# Designing a minibinder for an ArsR/SmtB family transcription factor

The target is an ArsR/SmtB family transcription factor from Micrococcales.

Target sequence: MSTEVTARTSVLRALADPVRARVVEELAAGPQPAGELARRVGVSAPTMSKHLRTLLAAGLVVDARGEGDARLRVFRLDGGPVEEVRTWLDRVQAGWDEQLAAYRRHVELRTTTGADG

Starting binder: MTLEEAEEIARRLKNKPVEEVTEEDRSQAIKALIVLIEEARRTGRIPPALTQLSAKIAAYLLRQ

Here is the predicted structure of the unmutated complex.
Amino acid sequence: MSTEVTARTSVLRALADPVRARVVEELAAGPQPAGELARRVGVSAPTMSKHLRTLLAAGLVVDARGEGDARLRVFRLDGGPVEEVRTWLDRVQAGWDEQLAAYRRHVELRTTTGADG
Amino acid sequence: MTLEEAEEIARRLKNKPVEEVTEEDRSQAIKALIVLIEEARRTGRIPPALTQLSAKIAAYLLRQ
Repeated sequence: MSTEVTARTSVLRALADPVRARVVEELAAGPQPAGELARRVGVSAPTMSKHLRTLLAAGLVVDARGEGDARLRVFRLDGGPVEEVRTWLDRVQAGWDEQLAAYRRHVELRTTTGADG
Repeated sequence: MTLEEAEEIARRLKNKPVEEVTEEDRSQAIKALIVLIEEARRTGRIPPALTQLSAKIAAYLLRQ
């Protein structure tokens, strides 16, 4: 499996969970610490930590605490991975459209030779 | 493709067994997911159809 396919699939897998979707929606309103996210989303702290690890690994969420107090971890969205997925999906679709067009040309050539049909 | 068409594709594919997924289904799912991602970016909300299609497409791609 290619590195790009793995990376894009990881973003899609991270978005494929309703709890993680809620986390993304909450962070769209602004950066928040994990405890606030757990409270707003309605899950336990360990459950939120697991979801945040998945979102961090996919690059959808980044740790924004680095400019201040290191004891206060604050998370924010990074829109880049979603844009990369959207762009990648456009390329996948264009490739499939070209393969279909090539298949149609192949079928037309067999049909226009007439000997088989 | 409209948002309504994308949501319909997500509903149709939600319970379709992997072995019954056609190339046309896969192409429609990709087009629908692009529409749903753009809707989510515009509104700040994650439509349930986006979550459902993301799971289906991820499962398909991992099997390649």

All structures and outcomes here come from computer prediction, and none has been tested experimentally.

## K31P and I46Q

Do K31P and I46Q disrupt the binder's association with the target? Yes, predicted association is weaker, so the starting design remains the running best. Binder K31, in helix 2, rests against target Q93, while loop residue I46 packs on target A21, V24 and E25. The candidate has no reliable placement. Proline may distort the helix and glutamine may be too polar for the patch, but their effects cannot be separated.

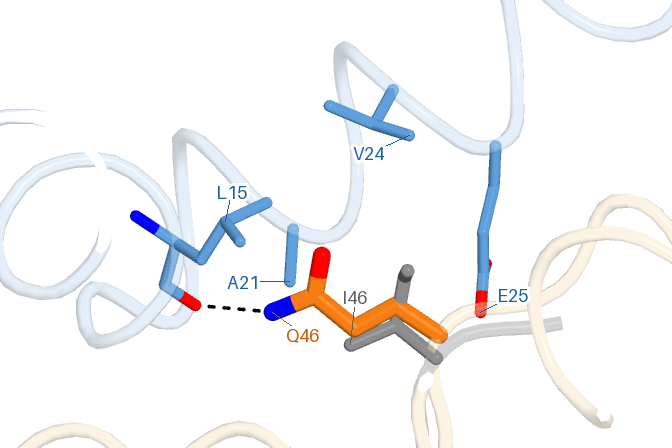
I46Q beside target L15, A21, V24 and E25, with the old side chain gray, the new one orange and target residues blue. In every panel, a dashed line is a polar contact in that particular model; some don't hold up in repeat predictions, and the text doesn't count them.

## S54A and L61I

Are S54A and L61I together enhancing, neutral or detrimental for affinity? Detrimental, the prediction says, and the pair is dropped. In helix 3, binder S54 meets target L12 and A16, and L61 meets target W88. The mutations remove a hydroxyl and move a side-chain branch, but the candidate's position is too uncertain to show which matters.

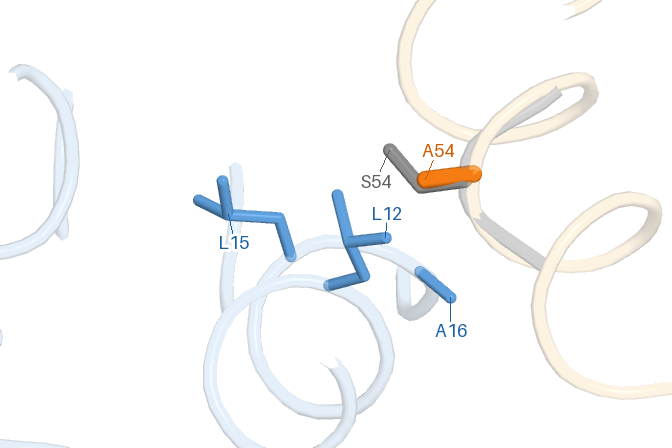
S54A, overlaid on the earlier pose, with target L12, L15 and A16.

## A55I and L61I

Which direction does predicted binding move with A55I and L61I? Downward, so neither is kept. Binder A55, in helix 3, only grazes target A16, and isoleucine could crowd that spot. With the binder's contact to target W88 also altered and no dependable pose, the cause stays open.

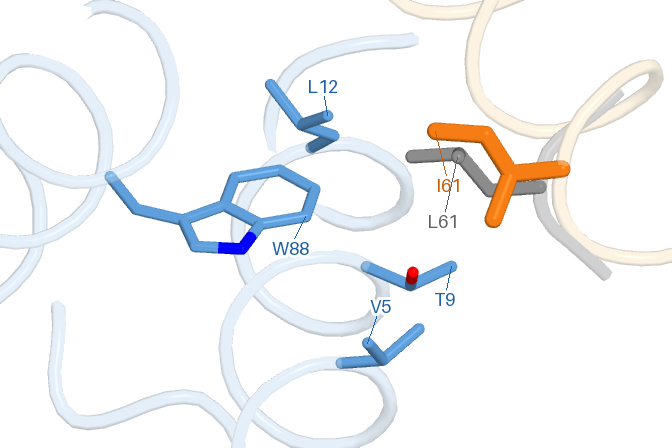
L61I, overlaid on the earlier pose, with target V5, T9, L12 and W88.

## L62E

Does L62E disrupt association? No, predicted association is strongly promoted, and this candidate becomes the running best. Near the end of binder helix 3, leucine hardly reaches target T9. Glutamate packs against T9 and forms a salt bridge with target R13. The gain probably comes from replacing an underused hydrophobic group with a partner for that positive charge.

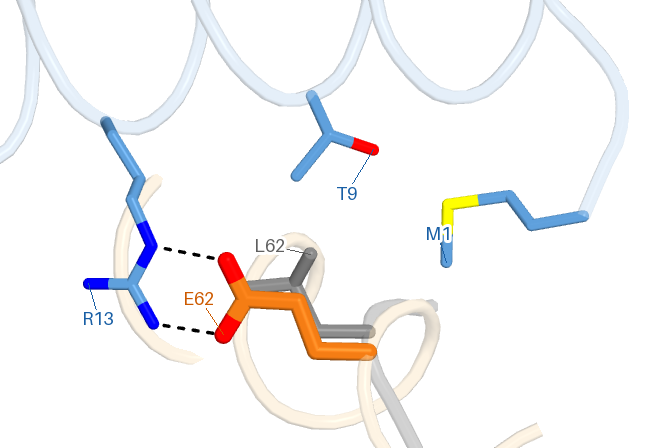
L62E with target M1, T9 and R13.

## A59E

How does A59E rate for affinity: enhancing, neutral or detrimental? It is computed to be detrimental and is set aside. Binder A59, in helix 3, has no consistent target contact, and glutamate only brushes target R13, without a salt bridge. These contacts do not explain the decline.

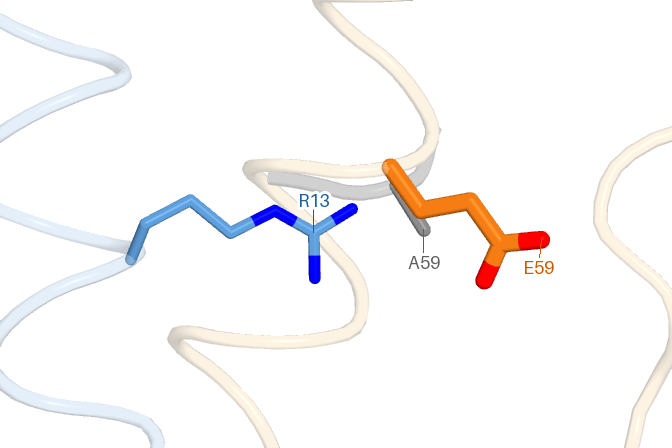
A59E with target R13.

## L50Y

Which way does binding move with L50Y? Sharply downward in the prediction, so leucine stays. Binder L50, in helix 3, packs against target L15, a natural hydrophobic pairing. With tyrosine the binder finds no convincing position, perhaps because the larger ring and its hydroxyl fit poorly there.

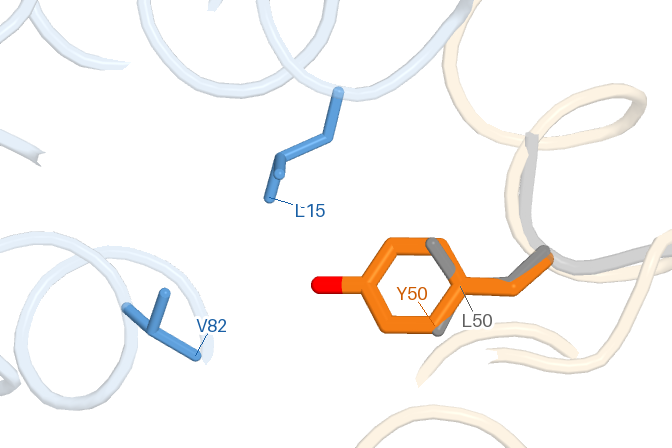
L50Y with target L15 and V82.

## S27T and A55V

Do S27T and A55V disrupt association? Yes, modelled association is severely disrupted, and both are discarded. Binder S27, in helix 2, lightly touches target Q93 and W96, as A55 does target A16. Both replacements branch next to the backbone, which helices tend to disfavor. The pose becomes uncertain, and neither mutation can be blamed alone.

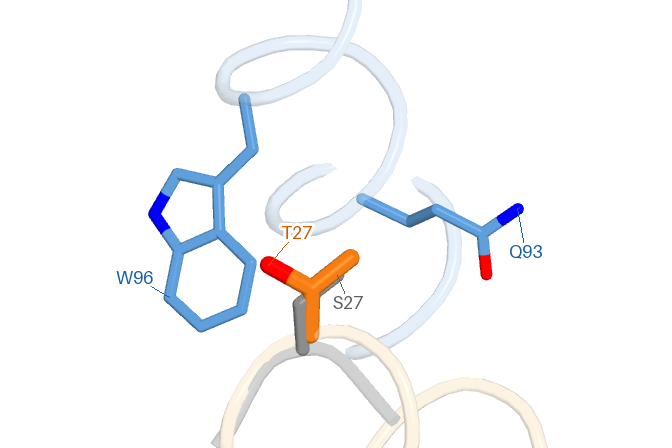
S27T with target Q93 and W96.

## I46H

Is I46H enhancing, neutral or detrimental? Strongly detrimental to predicted affinity, so the running best stands. Binder I46 covers target A21, V24 and E25, and its backbone hydrogen-bonds to E25. Histidine leaves no trustworthy pose. This single mutation suggests that a flat, polar ring cannot replace isoleucine's nonpolar packing.

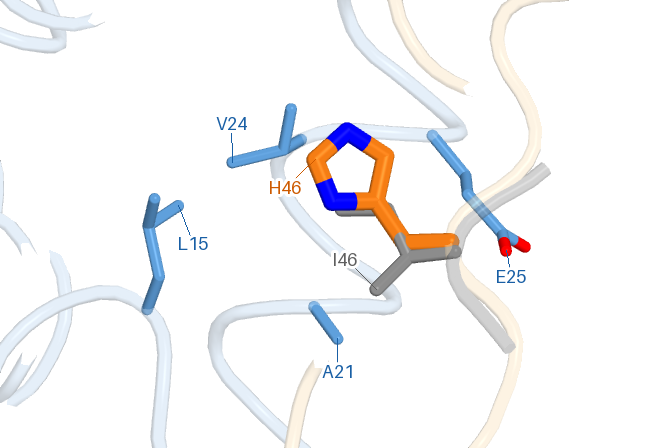
I46H with target L15, A21, V24 and E25.

## I46V and E62W

Where does binding go with I46V and E62W? Steeply downward, as computed, and the pair is rejected. Valine shortens the binder side chain on target A21, V24 and E25, while tryptophan removes the charge that pairs with target R13. Either could account for the failure to settle on the target.

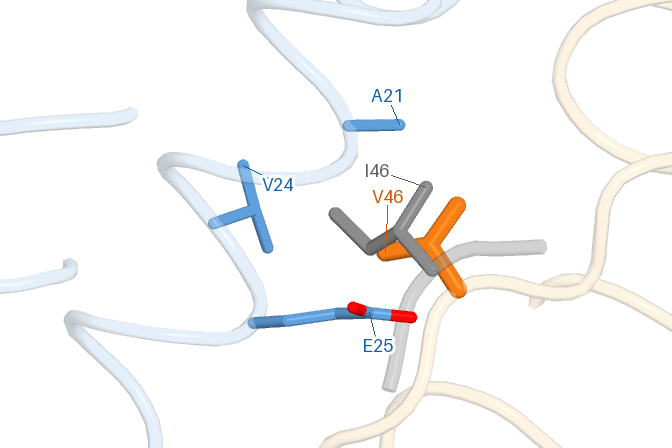
I46V with target A21, V24 and E25.

## A59E and L61I

Do A59E and L61I disrupt association? No, they are predicted to promote it, and both join L62E in the running best. Binder E59 again just grazes target R13. Binder I61 keeps leucine's contact with target W88 and adds target T9 and W96.

Elsewhere, binder E24 gains a salt bridge to target R104, binder S27 a hydrogen bond to target D97, and binder I30 packing on target W96. Binder I34 loses target D90, and binder E62 stops packing on target T9.

Since A59E alone fares worse, L61I appears to help in this background, perhaps by settling the binder slightly differently. Its earlier pairings fare poorly, so the benefit may depend on the accompanying mutations.

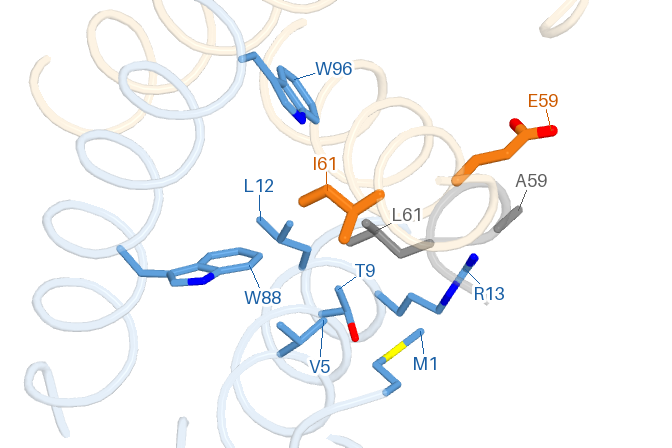
L61I and A59E with target residues including T9, R13, W88 and W96.

## S54G

Would you class S54G as enhancing, neutral or detrimental? Predicted affinity falls far enough to call it highly detrimental, and serine stays. In the running best, binder S54 packs on target L12, L15 and A16, whereas glycine barely reaches L12. Binder A58 and E62 gain contacts with target T9, evidently too little to compensate. Glycine probably leaves a gap and loosens helix 3.

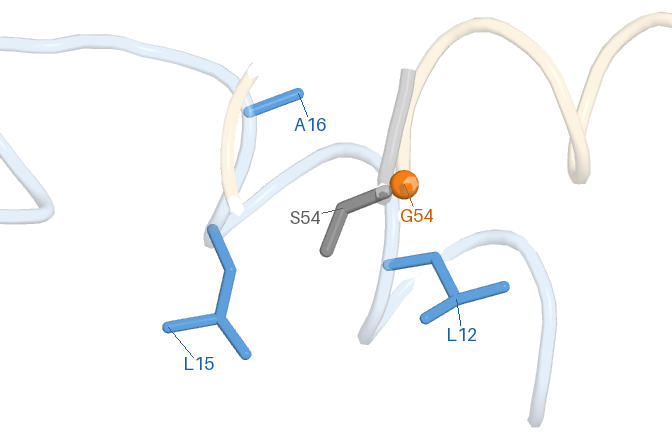
S54G with target L12, L15 and A16.

## K31Y and Y60R

Which direction does binding take with K31Y and Y60R? Far downward in the model, so neither carries forward. A bulky ring replaces the flexible binder lysine on target Q93, and a positive charge replaces the helix 3 tyrosine that skims target W96. No reliable complex emerges to distinguish their effects.

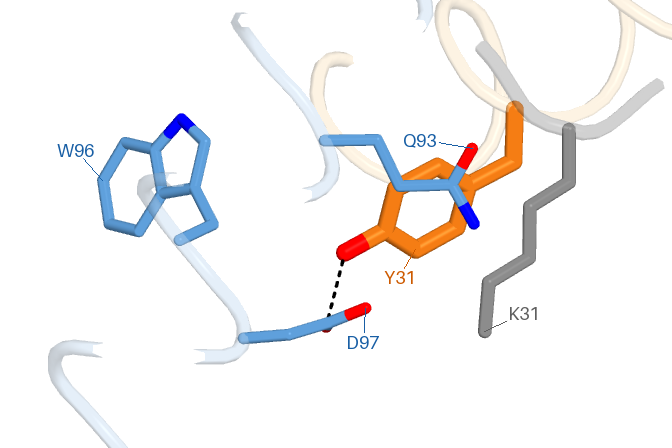
K31Y with target Q93, W96 and D97.

## E62K

Does E62K disrupt association? Yes, predicted association suffers badly, and glutamate is retained. Binder E62 now packs on target M1 and still pairs with target R13. With lysine, the placement is no longer credible. Reversing the charge likely turns attraction into repulsion, consistent with the earlier gain from L62E.

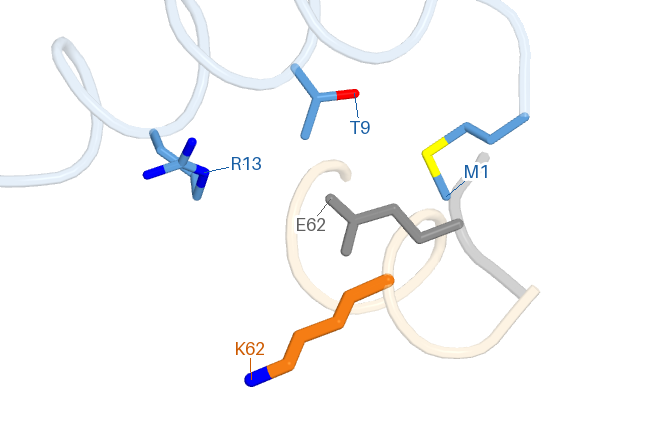
E62K with target M1, T9 and R13.

## I30W

Is the effect of I30W enhancing, neutral or detrimental? Very detrimental by prediction, so isoleucine remains. Binder I30, in helix 2, nestles against target L89, Q93 and W96. Tryptophan is also hydrophobic but gives no well-defined pose, suggesting that the site lacks room for its double ring.

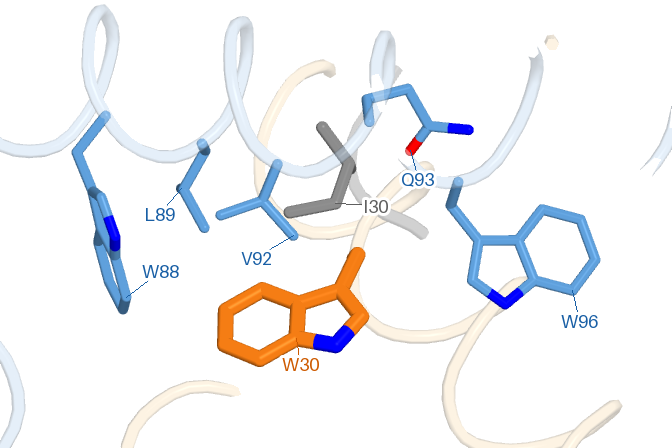
I30W with target W88, L89, V92, Q93 and W96.

## I57R

Which way does I57R move binding? A long way down, the model predicts, and the mutation is dropped. Binder I57, in helix 3, packs on target L12. The arginine candidate cannot be placed with confidence, plausibly because burying a long, charged side chain against a hydrophobic surface is costly.

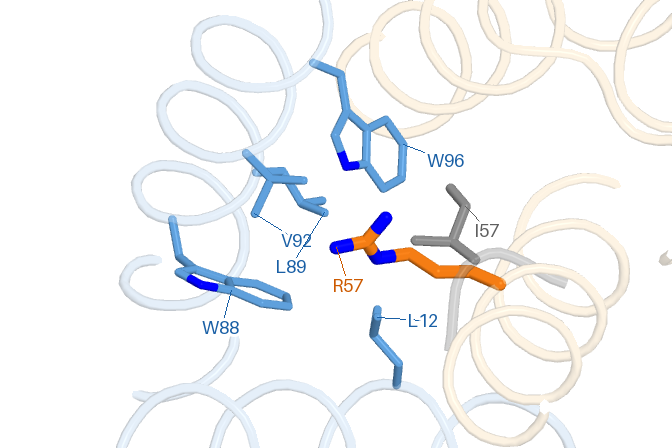
I57R, overlaid on the earlier pose, with target L12, W88, L89, V92 and W96.

## E38D

Does E38D disrupt association? No, computed association improves, and the running best takes on D38. Binder E38, in helix 2, forms a salt bridge with target R86. Aspartate keeps that bridge and also packs against the arginine, although binder Q64 loses contact with target W96. The shorter side chain may hold the same charge in a snugger arrangement.

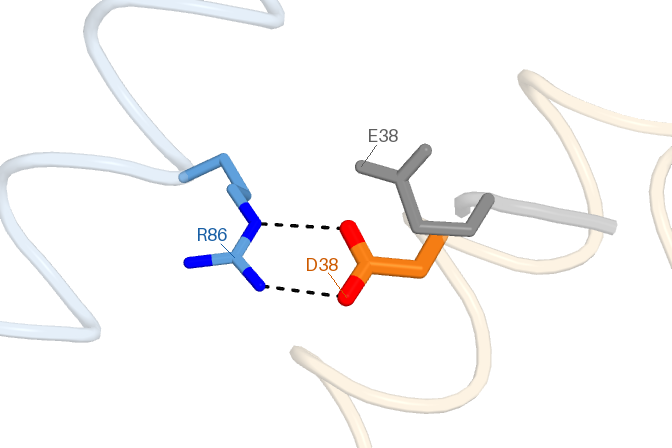
E38D with target R86.

## R63L

Is R63L enhancing, neutral or detrimental? Neutral, with predicted affinity about the same, so the running best is unchanged. At this position near the end of binder helix 3, neither arginine nor leucine consistently touches the target, which probably explains the tolerance. Binder I57 picks up packing on target L12 without a clear benefit.

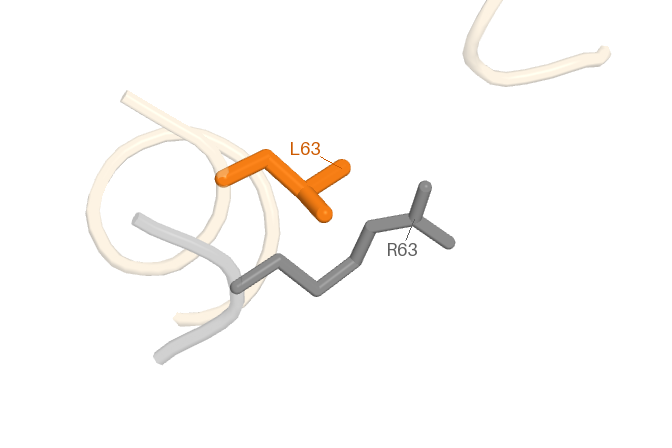
R63L, with no target residue close enough to be drawn.

## What this target wants from a binder

The best design overall carries E38D, A59E, L61I and L62E, and is predicted to bind far better than the start.

Final binder: MTLEEAEEIARRLKNKPVEEVTEEDRSQAIKALIVLIDEARRTGRIPPALTQLSAKIAEYIERQ

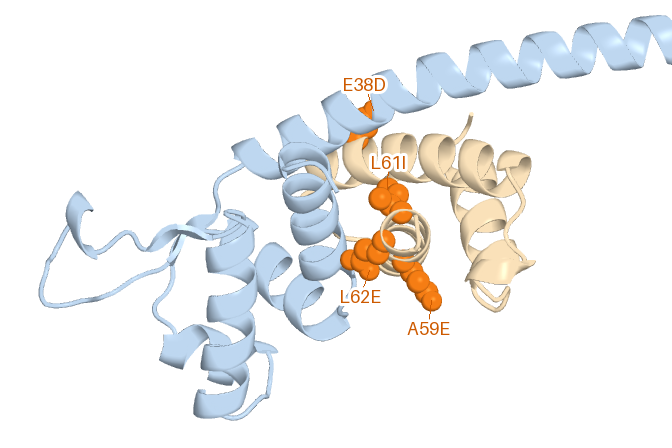
The final complex, with the target pale blue, the binder pale orange and the side chains that differ from the start as orange spheres.

The predictions favor medium-sized aliphatic side chains on the target's hydrophobic surfaces. In binder helix 2, I30, L33 and I34 gather on target L89, with I30 also reaching W96. In the binder's loop, I46 covers target A21, V24 and E25. In binder helix 3, L50 meets target L15, and I61 meets target T9 and W88, though I61 is favored only in a design that also has E59 and E62. The small binder residues S54 and A58 lie against target L12.

The predictions also favor acidic partners for two target arginines: binder E62 for R13, and binder D38, in preference to glutamate, for R86. Binder R45 adds a salt bridge to target E25, though no candidate tests it.

They disfavor rings at binder positions 30, 46 and 50, glycine at 54, and positive charge at 57 or 62. Binder position 63, which makes no steady contact, accepts leucine about as well as arginine.